Side-chain chemistry of a minibinder against D-alanine--poly(phosphoribitol) ligase subunit 2

A patch of leucine and methionine bordered by charged residues poses a double problem: a binder must cover the nonpolar surface while leaving the nearby charges either solvated or paired. Such a site lies on D-alanine--poly(phosphoribitol) ligase subunit 2 from Gammaproteobacteria, the target of the 75-residue minibinder examined here. All structures and changes in binding are computational predictions, not experimental observations.

The target sequence is: MNDIKSRLRDFVLGELVYCEDPDAFGDDDDLLEAGLDSLGIMRLIMFAEREFDVTLPDTDIEPDTVRTLERLSRWIEAHRR

The starting binder sequence is: STKKEVFDMFEEIFSLIENERYDDAERAVYRALRFIDRALGDPEASEDLKKFLRKNRRIAFMILLFIAARRAAAQ

The two are predicted to dock like this:
Amino acid sequence: MNDIKSRLRDFVLGELVYCEDPDAFGDDDDLLEAGLDSLGIMRLIMFAEREFDVTLPDTDIEPDTVRTLERLSRWIEAHRR
Amino acid sequence: STKKEVFDMFEEIFSLIENERYDDAERAVYRALRFIDRALGDPEASEDLKKFLRKNRRIAFMILLFIAARRAAAQ
Repeated sequence: MNDIKSRLRDFVLGELVYCEDPDAFGDDDDLLEAGLDSLGIMRLIMFAEREFDVTLPDTDIEPDTVRTLERLSRWIEAHRR
Repeated sequence: STKKEVFDMFEEIFSLIENERYDDAERAVYRALRFIDRALGDPEASEDLKKFLRKNRRIAFMILLFIAARRAAAQ
């Protein structure tokens, strides 16, 4: 569980958004406000599917699900099992 | 595997977009769509694989819209 969130954090802060102080970026901080756009969301979902061997349900990607590291990690855990 | 090939195709697409190579990125998306459509037509494909392919087909279309928006902004 924390492993999922930690790996997501590394990818998001390393590849998808600019964060001046990564150590101060919290699990509940708003990724969309931090600069995660539609391309970044698509990259993040594909990273998660590859890294954690999950498959999104048939529904569209919901913005609120990708809004924080905490919510996204919970979504991944729900679909991994 | 089929899933690995799809992931690799999207990684190429994202890299091309990051380098603002929008013509190349669009061509790579159409290559990925052709691969996905051929794989969806395989009678031996599992339902799990088909769900993966259909989802990534939708993502590919969203990427085309993103590229179109970026081209419009550059003009």

The binder meets the target with helices 1 and 3. Each round compares a variant with the parent sequence, the best design up to that point. Replacements are always in the binder, and target residues are identified as such.

Round 1 combines p.Glu11Arg with p.Ile63Ser, and the variant is expected to be a weaker binder. In the parent sequence, Glu11 on helix 1 grazes target Arg50, and Ile63 on helix 3 rests against target Met42. The variant cannot be placed reliably. Repulsion between arginines or lost nonpolar packing could each be responsible.

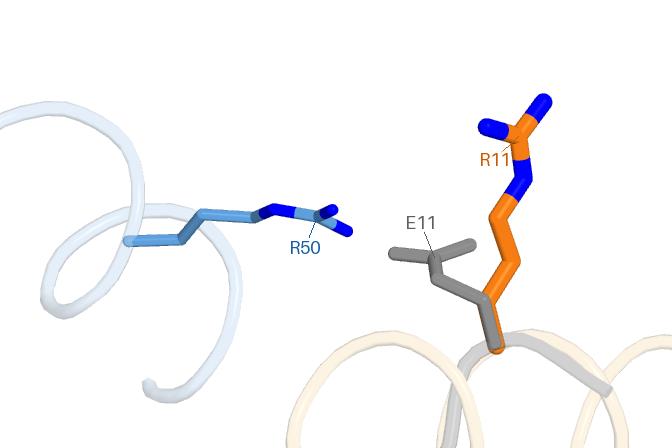
Replacement p.Glu11Arg is laid onto the parent pose near target Arg50, with the old side chain gray, the new one orange and target residues blue. In every panel, a dashed line is a polar contact in that particular model; the text counts only contacts that most of the models share.

In round 2, p.Ile17Tyr and p.Asp48His make the design less likely to bind, by the model. Ile17 originally lies against target Leu39, while Asp48 only brushes target Thr55. No dependable pose emerges; tyrosine may fit poorly beside the leucine, but its effect is not isolated.

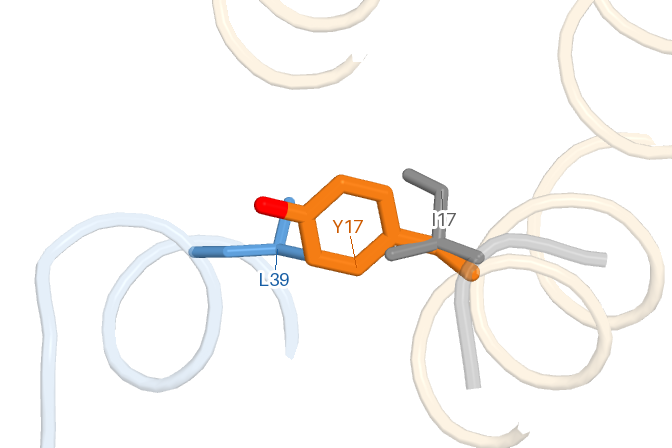
Replacement p.Ile17Tyr is shown with target Leu39.

Round 3 tests p.Phe7Leu alone, and a weaker binder is expected. Phe7 on helix 1 spans target Met46, Glu49 and Arg50, whereas the leucine variant has no well-defined placement. A smaller, branched side chain probably cannot supply the ring's broad surface. The starting design remains the parent sequence.

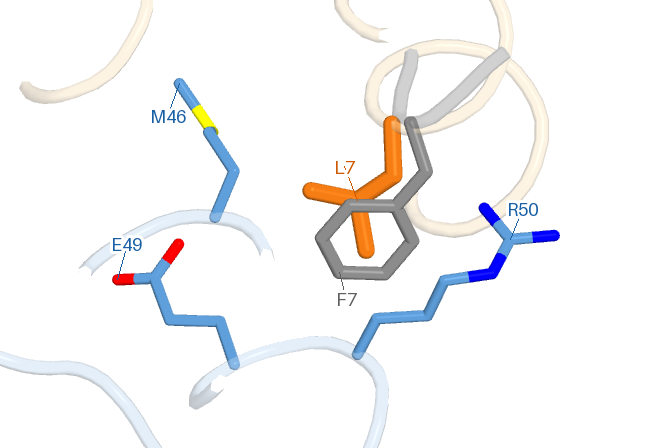
Replacement p.Phe7Leu is shown with target Met46, Glu49 and Arg50.

With p.Lys4Glu and p.Phe7Trp, the round 4 variant is expected to be a much stronger binder. Lys4 held a positive charge near target Arg50, while Glu4 touches that arginine lightly. Trp7 concentrates its packing on the same residue. Relief of repulsion and a larger ring against arginine are both plausible contributions, and both replacements enter the parent sequence.

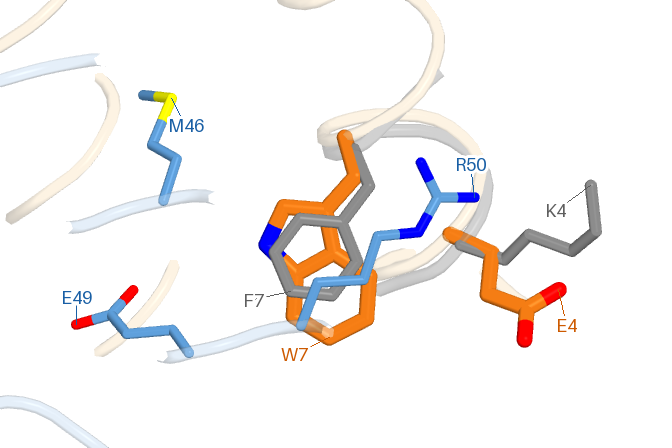
Replacements p.Phe7Trp and p.Lys4Glu appear with target Met46, Glu49 and Arg50.

Round 5 introduces p.Trp7Arg, which leaves the design far less likely to bind, by the model. Trp7 lay against target Arg50, and without it no reliable complex is predicted. The likely cost is twofold, since the replacement removes an aromatic face and brings a like charge toward the target arginine.

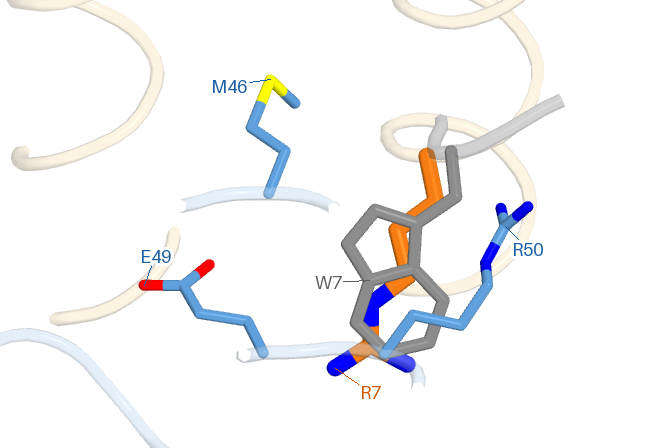
Replacement p.Trp7Arg appears with target Met46, Glu49 and Arg50.

The round 6 variant, p.Glu11Trp, is expected to be a weaker binder. A marginal contact with target Arg50 gives way to packing against target Phe11. That new contact does not explain the decline, although losing an acid near the target's arginines might.

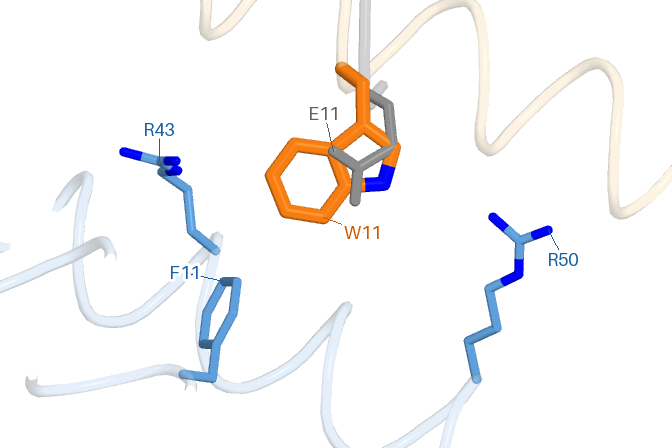
Replacement p.Glu11Trp is drawn with target Phe11, Arg43 and Arg50.

Round 7 pairs p.Lys51Trp with p.Phe66Asp, and predicted binding is essentially unchanged. Lys51 had no stable partner, whereas Trp51 meets target Thr55 and Pro57. Asp66 still touches target Leu39, as phenylalanine did, and binder Arg70 gains a salt bridge to target Asp37. These gains may offset poorer nonpolar coverage, and neither replacement is kept.

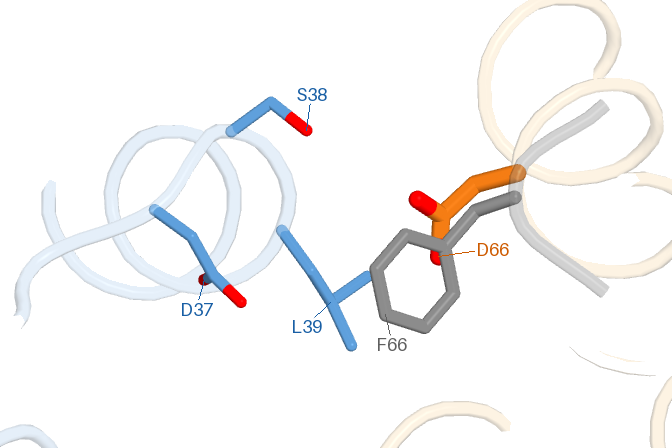
Replacement p.Phe66Asp is drawn with target Asp37, Ser38 and Leu39.

In round 8, p.Ile59Arg gives what is expected to be a stronger binder. Like isoleucine, Arg59 on helix 3 lies against target Met42 and Met46, but it also forms a salt bridge with target Glu49. Arginine appears to suit this boundary, its hydrocarbon stem covering the patch and its charged tip reaching the rim. Elsewhere, Phe14 gains contact with target Met42, and Glu18 loses its bridge to target Arg43. Arg59 is carried forward.

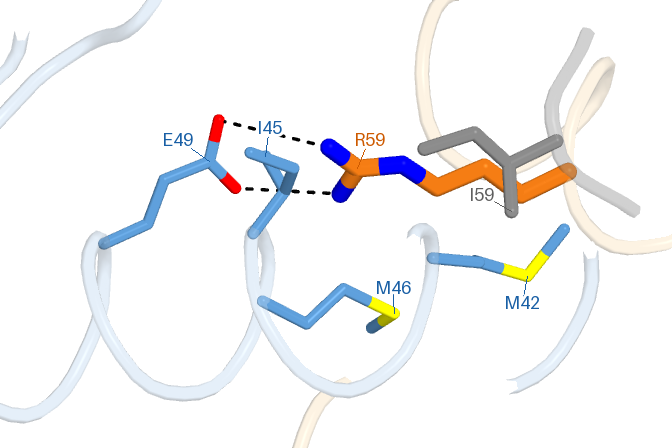
Replacement p.Ile59Arg is shown with target Met42, Ile45, Met46 and Glu49.

After p.Ile63Leu in round 9, the design is about as likely to bind as before, by the model. Either isomer covers target Met42, suggesting some freedom in branching, although Ile17 loses its contact with target Leu39. The parent sequence stands.

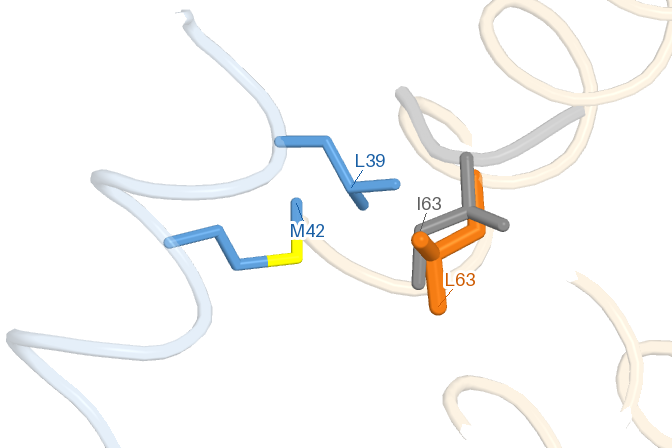
Replacement p.Ile63Leu is shown with target Leu39 and Met42.

Round 10 applies p.Trp7Leu and p.Phe14Gln, and a much weaker binder is expected. Trp7 covered target Arg50, while Phe14 on helix 1 sat among target Leu39, Met42, Arg43 and Met46. The variant has no trustworthy pose. A polar amide probably suits that largely nonpolar center poorly, but the two ring losses cannot be separated.

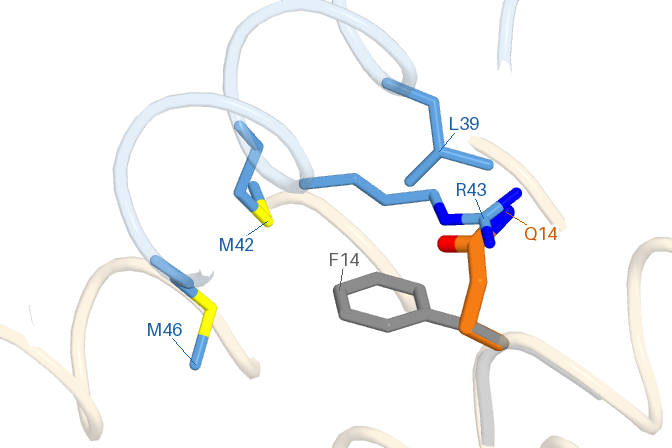
Replacement p.Phe14Gln is laid onto the parent pose with target Leu39, Met42, Arg43 and Met46.

Round 11, with p.Ile63Met, makes no appreciable difference to predicted binding. Methionine preserves the contact with target Met42. Elsewhere, Glu11 pairs with target Arg43, Phe66 extends to target Ser38 and Met42, Glu18 is no longer near target Glu15, and Lys55 leaves target Asp58. This rearrangement brings no evident net benefit, and Met63 is not adopted.

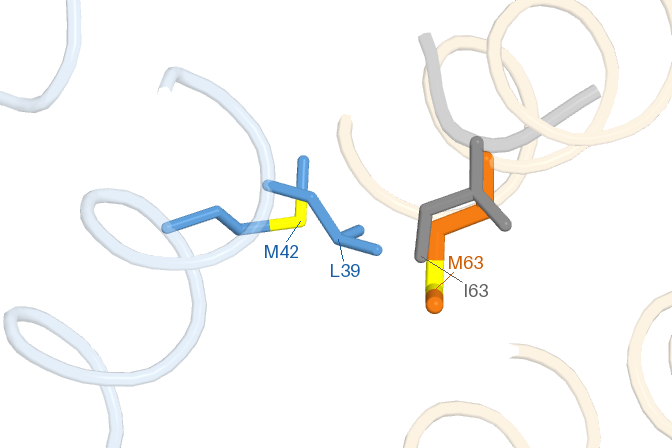
Replacement p.Ile63Met appears with target Leu39 and Met42.

The p.Lys51Arg variant of round 12 is expected to bind about as well as the parent sequence, which is retained. Neither side chain holds a persistent target contact, so exchanging one positive residue for another presumably matters little.

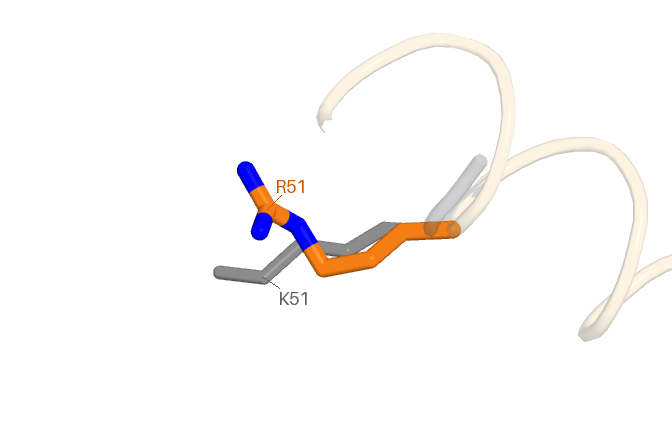
Replacement p.Lys51Arg is shown with no target residue near enough to draw.

In round 13, p.Trp7Asp and p.Phe14Tyr make binding far less likely, by the model. The original rings covered target Arg50 and the nonpolar center, respectively, and the variant cannot be positioned with confidence. Aspartate offers opposite charge but little surface, and tyrosine may bury an unpaired hydroxyl. Either could account for the decline.

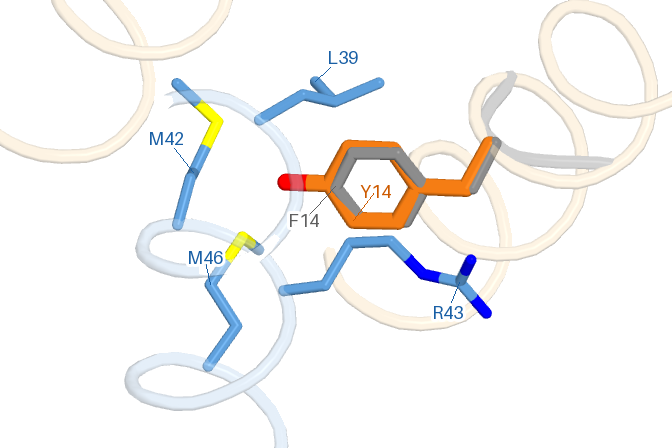
Replacement p.Phe14Tyr is laid onto the parent pose with target Leu39, Met42, Arg43 and Met46.

Round 14 joins p.Asp48Pro to p.Phe66Trp, leaving predicted binding about level. Proline gives up a faint contact with target Thr55, while Trp66 keeps the packing against target Leu39 and adds a hydrogen bond to target Asp37. Such a bond may merely replace one to water. Neither replacement is retained.

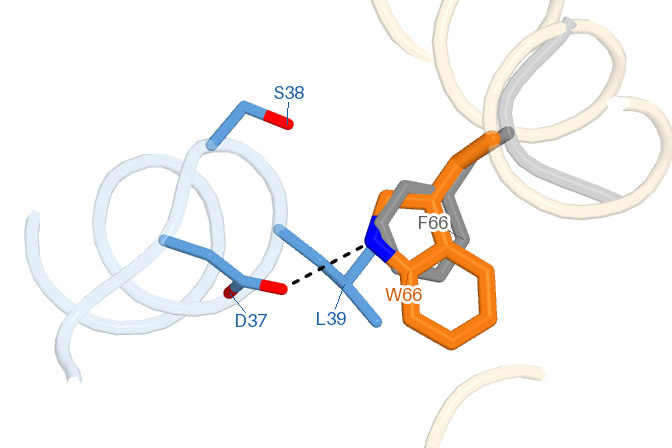
Replacement p.Phe66Trp appears with target Asp37, Ser38 and Leu39.

Carrying p.Phe10Tyr and p.Phe14Glu, the round 15 variant is expected to be a much weaker binder. Both phenylalanines contacted target Met46, with Phe14 also reaching across the patch, and no convincing pose remains. Burying a carboxylate is probably costly even near target Arg43, though the added hydroxyl at position 10 may contribute.

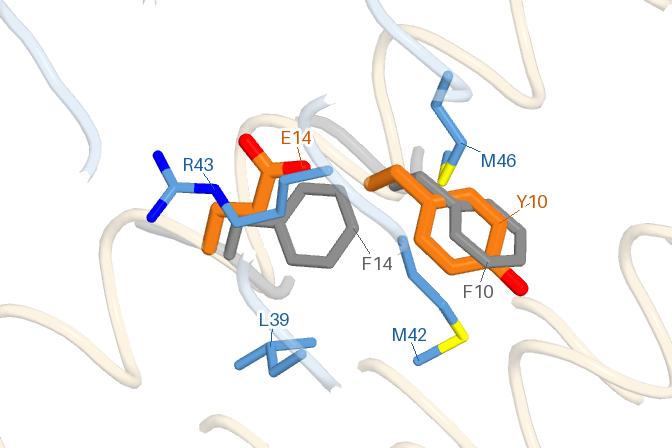
Replacements p.Phe14Glu and p.Phe10Tyr are drawn with target Leu39, Met42, Arg43 and Met46.

Round 16 brings p.Phe10Val and p.Asn56Val, and the design is less likely to bind, by the model. Val10 still meets target Met46, but Val56 loses asparagine's slight contact with it. Other contacts shift: Trp7 reaches target Met46, for example, while Phe14 leaves target Leu39. Thinner coverage of the patch is one possible cause, although neither replacement is tested alone.

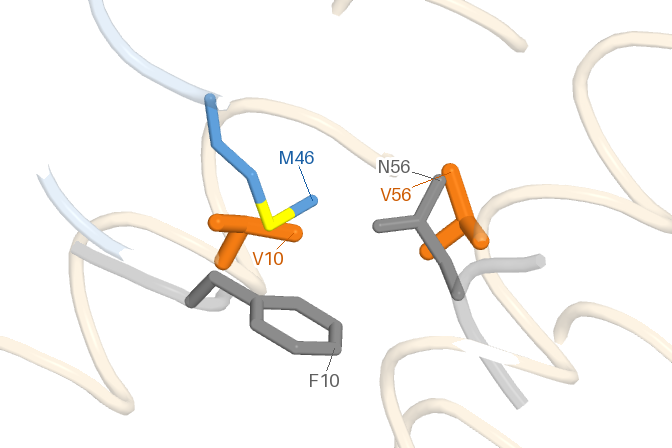
Replacements p.Phe10Val and p.Asn56Val are drawn with target Met46.

Round 17 combines p.Ile63Leu and p.Phe66Ile, and a stronger binder is expected. Leu63 maintains contact with target Met42, and Ile66 touches target Ser38 as well as Leu39. Glu18 regains its bridge to target Arg43 and no longer sits near target Glu15. Since p.Ile63Leu alone was neutral, the gain seems to need the change at position 66, perhaps through a closer fit alongside Leu63. Both join the parent sequence.

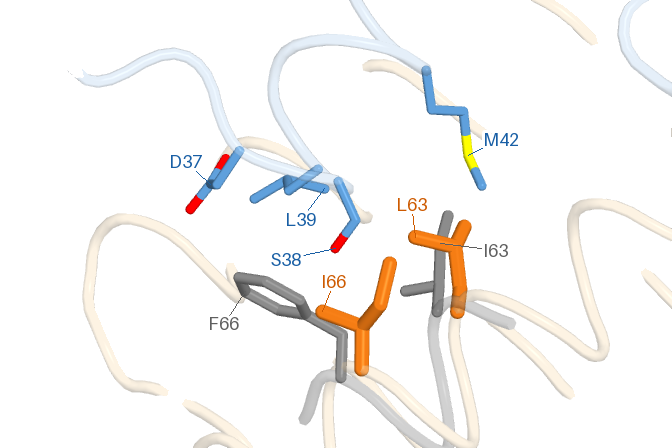
Replacements p.Phe66Ile and p.Ile63Leu appear with target Asp37, Ser38, Leu39 and Met42.

In round 18, p.Ile66Leu leaves expected binding much the same and is not adopted. Leucine keeps the contact with target Leu39 but drops that with target Ser38, suggesting that the latter is dispensable.

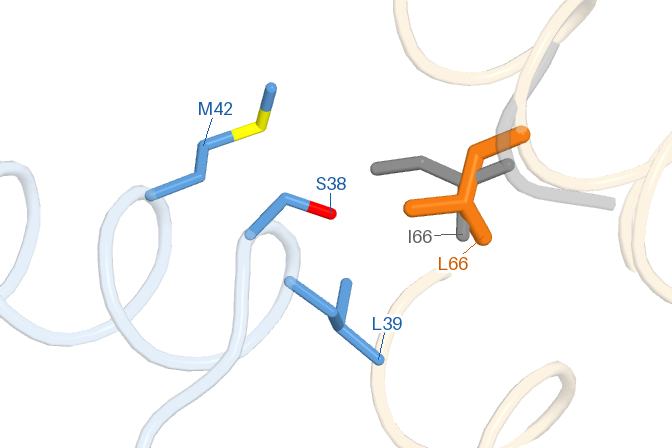
Replacement p.Ile66Leu appears with target Ser38, Leu39 and Met42.

The best design overall comes from round 17 and carries p.Lys4Glu, p.Phe7Trp, p.Ile59Arg, p.Ile63Leu and p.Phe66Ile. Its interface is confidently modelled, and it is expected to be a much stronger binder than the starting design.

Its sequence is: STKEEVWDMFEEIFSLIENERYDDAERAVYRALRFIDRALGDPEASEDLKKFLRKNRRRAFMLLLIIAARRAAAQ

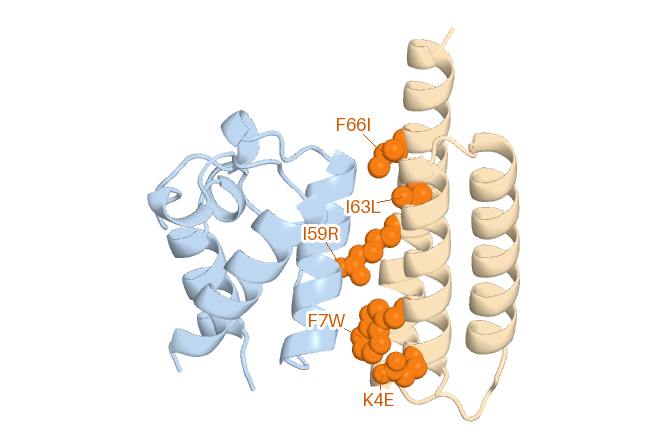
The final complex shows the target in pale blue and the binder in pale orange, with side chains that differ from the start as orange spheres.

For this target, the predictions favor a nonpolar center surrounded by complementary charges. On helix 1, they favor Trp7 against target Arg50, with Phe10, Phe14 and Ile17 covering the patch formed by target Leu39, Met42 and Met46. On helix 3, Met62 and an isoleucine, leucine or methionine at position 63 cover target Met42. Position 66 is tolerant, but fares best as isoleucine or leucine alongside Leu63.

At the rim of the final model, Glu4 and Asp8 pair with target Arg50, Glu18 with target Arg43, Lys55 with target Glu49, and Arg70 with target Asp37. Arg59 serves both zones, covering the target methionines while bridging to target Glu49 and Asp58. The predictions disfavor nonaromatic residues at position 7 and tryptophan at position 11. On the evidence of paired replacements only, they also disfavor added polarity at positions 10, 14 and 63, and a smaller side chain at position 10. Extra peripheral contacts do not by themselves ensure stronger predicted binding.